Side-chain substitutions in a minibinder against a DUF503 domain-containing protein

The target is a DUF503 domain-containing protein from Actinomycetota.

Target sequence: MVLGLLELELHLPYCNSLKSKRKIVKSIIHKVRNRYNVSISEMDNNDLWQRTLIGISCVSKTENNVKNLFEKIEKEIFDTHLVNKIDKKISIFDSRI

Starting minibinder, the initial baseline: MSEEEIKKKVKEFLEKGNEYLKKGLEGDEEALKLAKKEFIKLLKLLAKEEGGEISEKRVKYFENASKKRFALFHNAVAQYFKEEQ

Co-folded model of the target and the binder:
């Protein structure tokens, strides 16, 4: 069993209000949650209308499965053209090691 | 352990851990610690069944995780085992 965490710090260049930020972030979270078997939420930076930190966690049988899933999710998020990546962190925990 | 015994224990750890996590997310720091203890018991069980053990470094990582980061881990594991049923 492999447990993964992806943390994405994102810039929202077209967002002009906290209301717009909430709508964009909610849309991304719902799209990912509905399509992928992952845990996803906004972490911090709720007061900054052009910045957000999203956390995504999943479980799979192999490290490669986790990494491949995160790559698919990243592509789907960035293909919206609503956000740009500021920073990315991946943490991998294998229960056997 | 039989596969059914493992599934029962996993379910018990996740259900108990979820009750504590709800309170922990509301600001109950002791409940958050209890949620983490249940999660670590679950990881220890799974590691033992795979012929390994969880390191103290990894135990400390989960003990020191923020409530939001811990919730992501708990919920990901809960979703994984819910789909396996």
């Amino acid at each position: 069993m492999v447990l993964g965490l992806l943390e994405l710090e994102l810039h929202l260049p077209y967002c002009n209000s906290l209301k717009s930020k909430r709508k964009i972030v909610k849309s991304i979270i719902h799209k990912v949650r509905n399509r992928y078997n992952v845990s996803i939420s906004e972490m911090d930076n709720n007061d900054l209308w052009q910045r957000t930190l999203i956390g995504i966690s999943c479980v799979s049988k192999t490290e490669n499965n986790v990494k491949n899933l995160f790559e698919k999710i990243e592509k789907e998020i960035f293909d919206t053209h609503l956000v740009n990546k500021i920073d990315k962190k991946i943490s991998i925990f294998d229960s056997r090691i | 352990m039989s596969e059914e015994e493992i599934k029962k224990k996993v379910k018990e750890f996740l259900e108990k851990g979820n009750e504590y996590l709800k309170k922990g997310l509301e600001g109950d720091e002791e409940a958050l610690k209890l949620a983490k203890k249940e999660f670590i018991k679950l990881l220890k069980l799974l590691a033992k069944e795979e012929g390994g053990e969880i390191s103290e470094k990894r135990v400390k990582y989960f003990e020191n995780a923020s409530k939001k980061r811990f919730a992501l881990f708990h919920n990901a594991v809960a979703q994984y085992f819910k789909e396996e049923q």

All structures and effects on binding described here are computed predictions, not measurements.

Carrying p.Ala47Arg and p.Glu50Leu, the binder forms a predicted interaction that roughly matches the baseline's. Both positions lie in its second helix. Ala47 only grazes the target's Ser95, whereas arginine hydrogen-bonds to that residue's backbone and reaches Arg96 and Ile97, at the price of bringing like charges together. Leu50 gives up the glutamate's contact with the target's Arg96. Gains and losses may cancel, and neither substitution is kept.

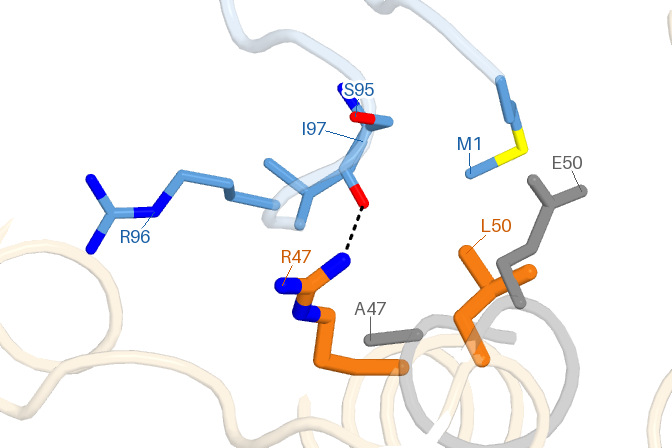
p.Ala47Arg and p.Glu50Leu beside the target's Ser95, Arg96 and Ile97, with old side chains gray, new ones orange and target residues blue. Throughout, dashed lines are the polar contacts of just the one model drawn; only those that persist from model to model count as bonds in the text.

As far as binding goes, p.Glu50Gln with p.Phe62Met is predicted to be detrimental. Gln50 trades contact with the target's Arg96 for a hydrogen bond to Ser95. In the binder's third helix, Phe62 rests against the target's Leu3 and Phe93, while methionine merely brushes Leu3. The lost aromatic packing is a plausible cause, though its effect is not isolated. The baseline stands.

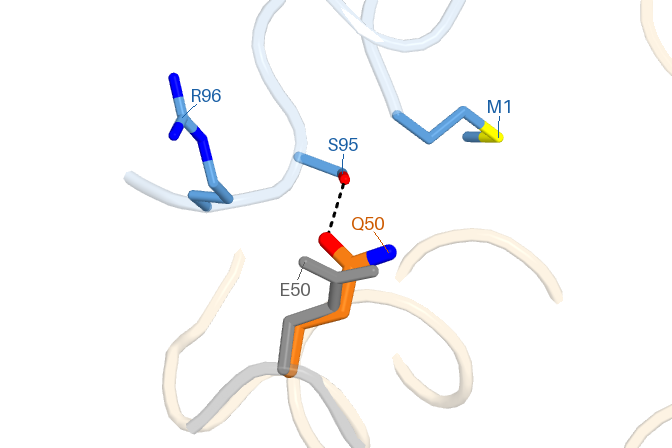
p.Glu50Gln with the target's Met1, Ser95 and Arg96.

The p.Glu50Ala and p.Phe73Pro candidate is predicted to bind far worse and is dropped. Ala50 still touches the target's Arg96. Pro73, in the binder's fourth helix, keeps the phenylalanine's contacts with the target's Leu3 and Leu5 but loses Phe93, and the binder's Phe62 slips off Leu3. Proline lacks the amide hydrogen that a helix needs, so it probably distorts this central part of the binding face.

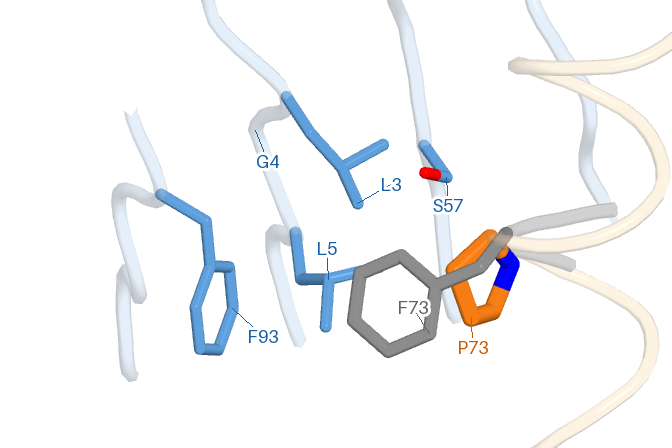
p.Phe73Pro with the target's Leu3, Leu5 and Phe93.

In the candidate with p.Arg69Gln and p.Phe73Met, the modelled interaction is strengthened. Gln69, also in the fourth helix, replaces a salt bridge to the target's Glu7 with a hydrogen bond, stays against Leu5 and adds Met43. Met73 covers the target's Leu3 and Leu5 without reaching Phe93, so that particular contact appears dispensable. Flexible and helix-friendly, methionine may settle well over the leucines, although the credit belongs to the pair. This becomes the baseline.

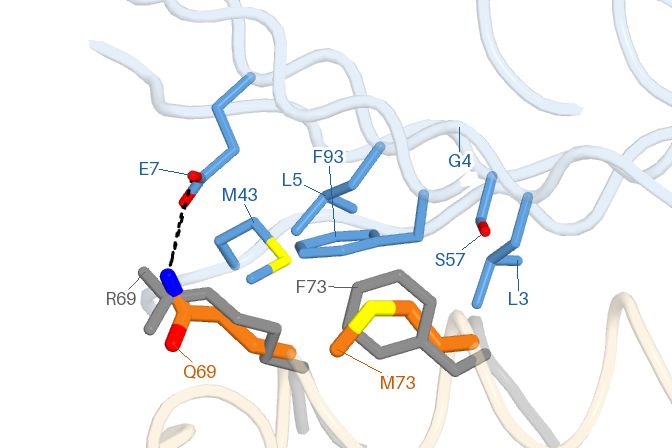
p.Arg69Gln and p.Phe73Met with the target's Leu3, Leu5, Glu7, Met43 and Phe93.

With p.Leu46Val and p.Leu72Val, the binder is expected to hold the target more firmly. Val46, in the second helix, touches the target's Met1 as leucine does. Val72, in the fourth, retains the backbone hydrogen bond to the target's Ser39 and the packing against Ser39 and Ile40, while exchanging Leu5, Met43 and Gly55 for Ser57. A shorter side chain may seat the helix better on the target's strands, but the contacts alone do not explain the gain. Both valines are carried forward.

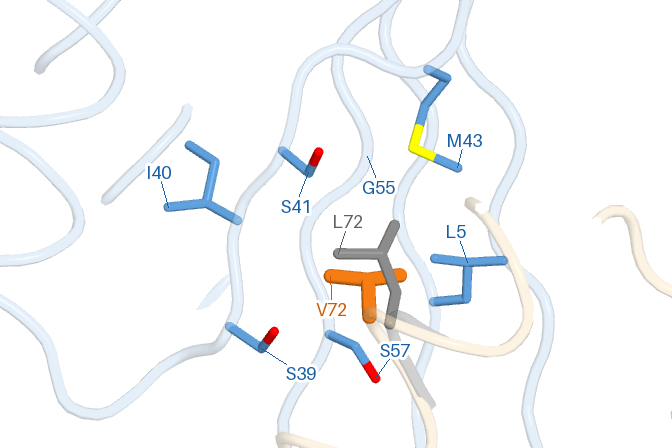
p.Leu72Val with the target's Leu5, Ser39, Ile40, Met43, Gly55 and Ser57.

With p.Arg58Ala and p.Tyr61Phe in its third helix, the binder about matches the baseline in predicted binding. Alanine preserves the arginine's contact with the target's Phe93, suggesting that the long charged side chain is not needed. Phe61 lies against the target's Leu5 and Phe93, where tyrosine only skims Leu5 and Ser91. The added nonpolar contact brings no evident net benefit, and the pair is set aside.

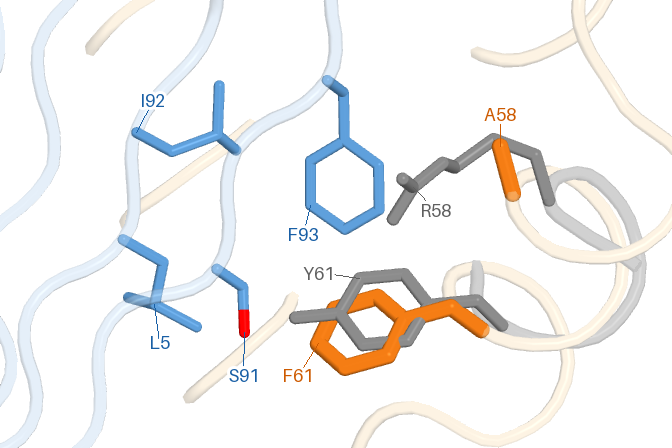
p.Arg58Ala and p.Tyr61Phe with the target's Leu5, Ser91 and Phe93.

Carrying p.Ile54Met and p.Arg58Gln, the binder forms a stronger predicted interaction than the baseline does. Ile54, in the loop before the third helix, has no persistent target contact, but the longer methionine reaches the target's Phe93, which Gln58 continues to touch. The binder's Gly52 and Glu53 also gain backbone-to-backbone hydrogen bonds with the target's Ser95 and Ile97, respectively. Methionine against the aromatic ring may anchor the loop and so allow this pairing, though the two substitutions are not separated. The candidate is the new baseline.

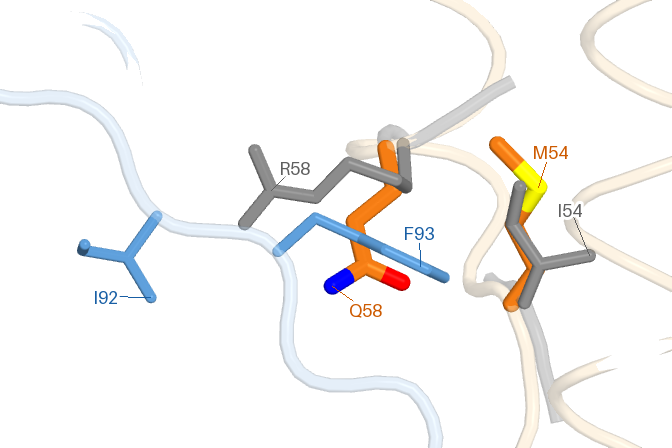
p.Ile54Met and p.Arg58Gln with the target's Ile92 and Phe93.

For predicted binding, p.Phe39Tyr with p.Phe81Asp is strongly detrimental. Tyr39, in the binder's second helix, keeps contact with the target's Leu3. Near the end of the fourth helix, Phe81 lies against the target's Met1, whereas aspartate finds no lasting partner. The binder's Tyr80 also leaves Met1, and its loop loses the Gly52 hydrogen bond and the Met54 packing. A small charged group probably suits this nonpolar patch poorly, though the tyrosine's hydroxyl may contribute. Neither is retained.

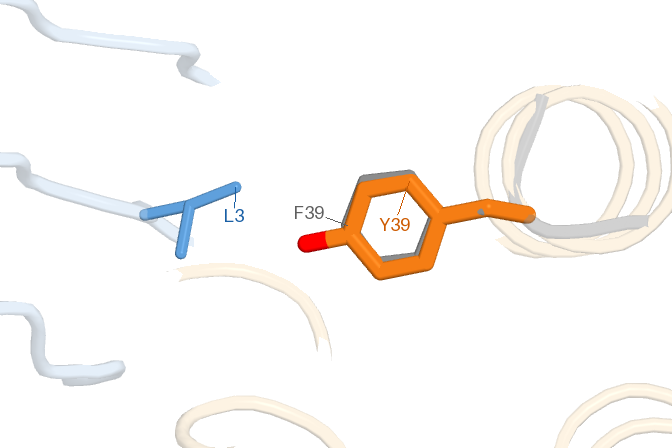
p.Phe39Tyr with the target's Leu3.

The p.Glu50Asp and p.Val77Pro candidate binds much worse in the prediction and is discarded. In the current baseline, Glu50 hydrogen-bonds to the target's Ser95 and the backbone of Met1, and aspartate does the same. Pro77 keeps the valine's contact with the target's Leu3 and adds Val59. Yet the binder's Val72 shifts, and the loop's backbone bonds to the target disappear. Proline in the fourth helix is again the likelier culprit, despite its intact local contacts.

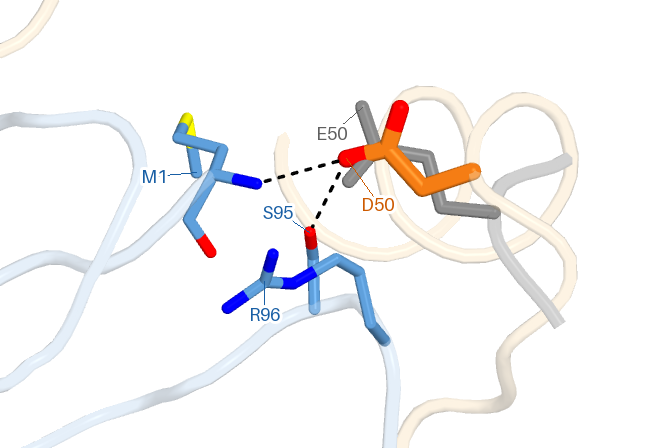
p.Glu50Asp with the target's Met1, Ser95 and Arg96.

In the candidate with p.Glu63Arg and p.Asn75Glu, the computed interaction is essentially preserved. Position 63, in the third helix, does not engage the target with either charge. In the fourth helix, Glu75 turns the asparagine's glancing contact with the target's Ser39 into a hydrogen bond, while the binder's Gln79 loses its bond to the target's Asn37. One polar contact seems to replace another, and the baseline is unchanged.

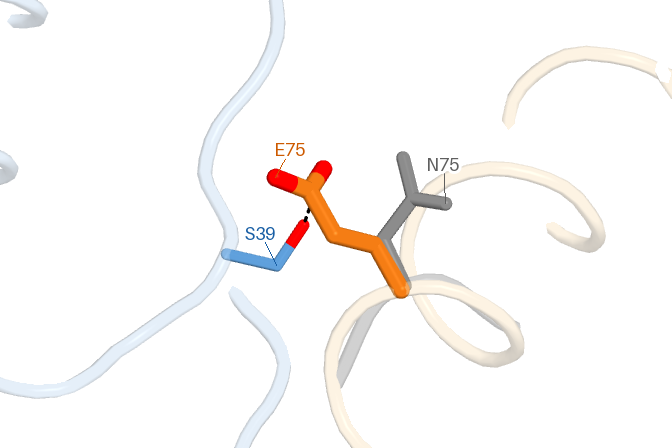
p.Asn75Glu with the target's Ser39.

With p.Lys68Glu and p.Asn75Glu, the binder is predicted to hold the target about as firmly. Glu75 repeats the same exchange of hydrogen bonds. Glu68, early in the fourth helix, leans on the target's Met43 as lysine does, which suggests that this contact uses the side chain's aliphatic stem more than its charge. Neither is adopted.

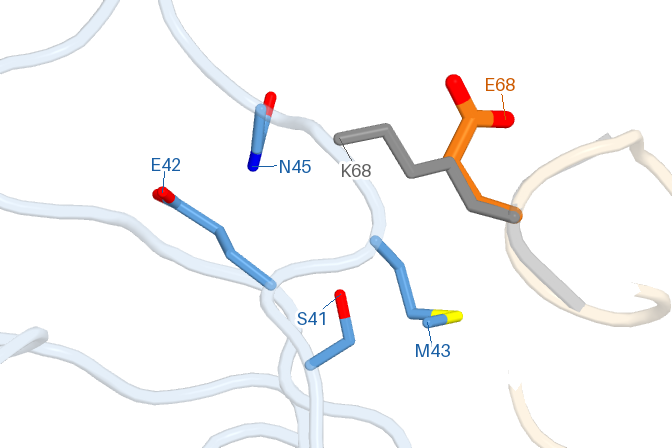
p.Lys68Glu with the target's Ser41, Glu42, Met43 and Asn45.

With p.Ile6Val and p.Phe70Leu in place, the binder is level with the baseline in the model. These positions, in the first and fourth helices, make no sustained target contact before or after. Smaller hydrophobic residues appear to be tolerated there, but the baseline stays.

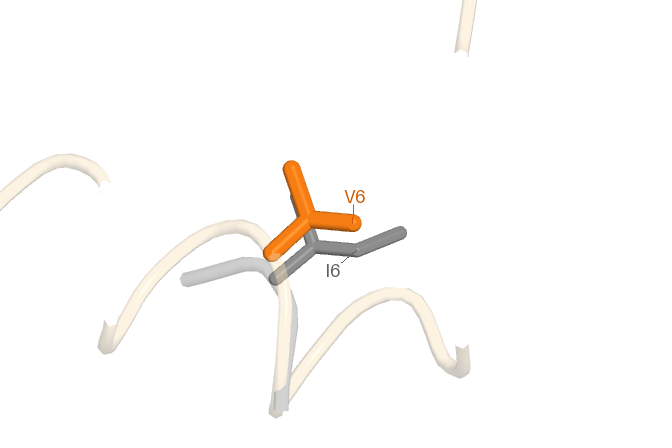
p.Ile6Val, with no target residue close enough to be drawn.

Carrying p.Asn18Ser and p.Lys68Glu, the binder again forms a predicted interaction comparable to the baseline's. Neither asparagine nor serine at position 18, in the first helix, engages the target, and Glu68 maintains contact with the target's Met43. This comes close to testing the charge reversal alone at the interface, and the pair is not kept.

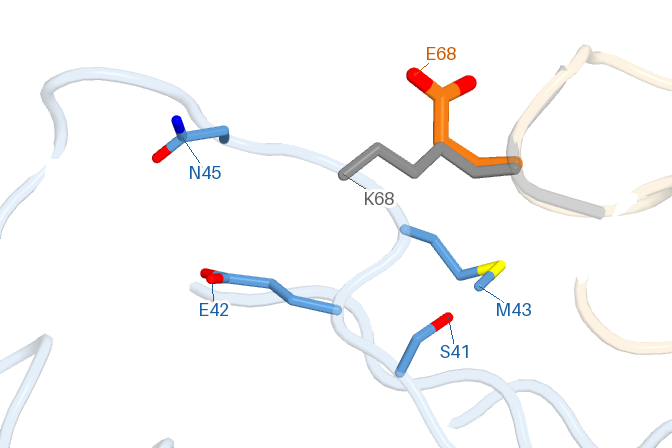
p.Lys68Glu near the target's Met43 and its neighbors Ser41, Glu42 and Asn45.

As far as predicted binding goes, p.Lys68Glu with p.Gln79Asn is neutral. Glu68 behaves as before. In the fourth helix, the shorter Asn79 loses the glutamine's hydrogen bond to the target's Asn37. That bond seems to be worth little, perhaps because water can take its place. The baseline is retained.

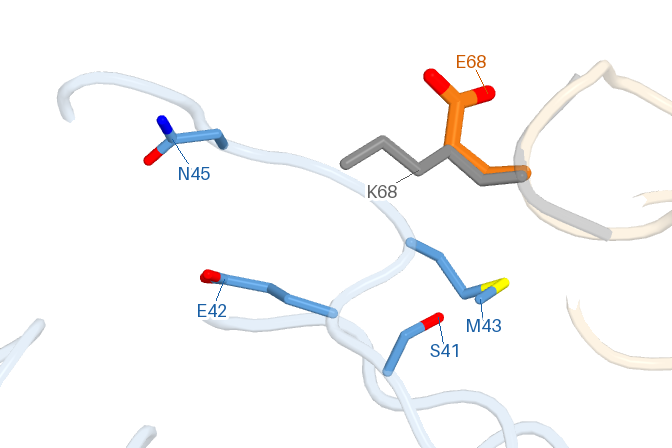
p.Lys68Glu alongside the target's Ser41, Glu42, Met43 and Asn45.

The p.Phe62Asn and p.Met73Glu candidate is predicted to bind far worse and is rejected. The model cannot place it reliably, so its contacts are unknown. In the baseline, Phe62 and Met73 together cover the target's Leu3, Leu5 and Phe93. An amide and a carboxylate would be costly to bury against these nonpolar residues, which probably accounts for the decline.

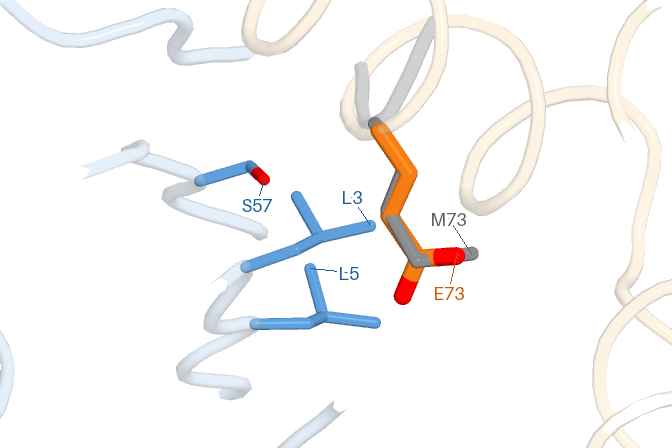
p.Met73Glu, laid onto the earlier design's pose, with the target's Leu3, Leu5 and Ser57.

In the candidate with p.Gln69Leu and p.Ala76Phe, the predicted interaction is greatly weakened, and the binding arrangement is again uncertain. Leucine cannot reproduce the glutamine's hydrogen bond to the target's Glu7. Ala76, in the fourth helix, sits against the target's Ser57 and Cys58, where a phenyl ring may not fit. Either substitution could be responsible, and neither is kept.

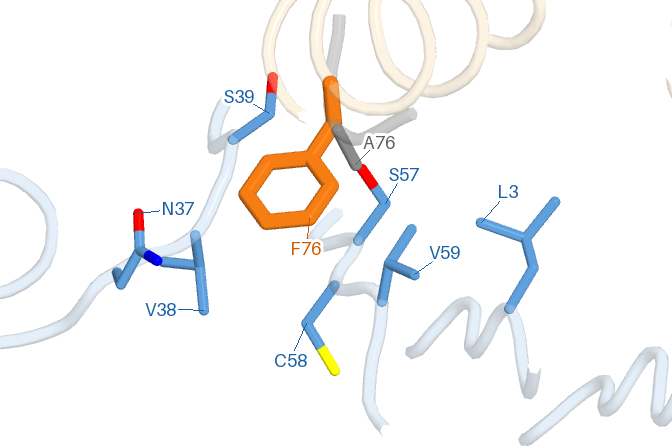
p.Ala76Phe with the target's Ser39, Ser57, Cys58 and Val59.

The best design overall carries p.Leu46Val, p.Ile54Met, p.Arg58Gln, p.Arg69Gln, p.Leu72Val and p.Phe73Met. It is predicted to bind far better than the starting design, with a confidently modelled interface.

Final sequence: MSEEEIKKKVKEFLEKGNEYLKKGLEGDEEALKLAKKEFIKLLKLVAKEEGGEMSEKQVKYFENASKKQFAVMHNAVAQYFKEEQ

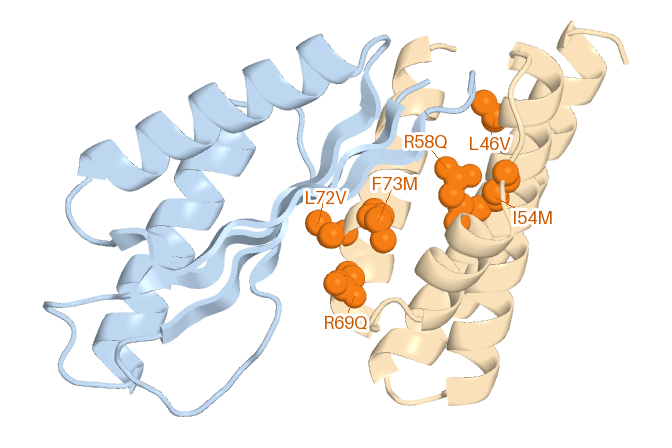
The whole final complex, with the target pale blue, the binder pale orange and side chains that differ from the start as orange spheres.

The predictions favor a binder that covers the target's Met1, Leu3, Leu5 and Phe93 with nonpolar side chains, here Phe39, Val46, Met54, Phe62, Met73, Val77, Tyr80 and Phe81. Where the fourth helix meets the target's Ser39, Ser57 and Cys58, they favor compact residues such as Val72 and Ala76. Polar groups belong where they have partners: the binder's Gln69 with the target's Glu7, and its Glu50 and the backbone of Gly52 and Glu53 with the target's terminal segments. Binder positions 63, 68, 75 and 79 tolerate the polar replacements tried. Since substitutions come in pairs, individual preferences remain inferences, but the predictions argue against proline in the fourth helix, polar or charged residues at 62, 73 and 81, and bulk at 76 combined with a nonpolar residue at 69.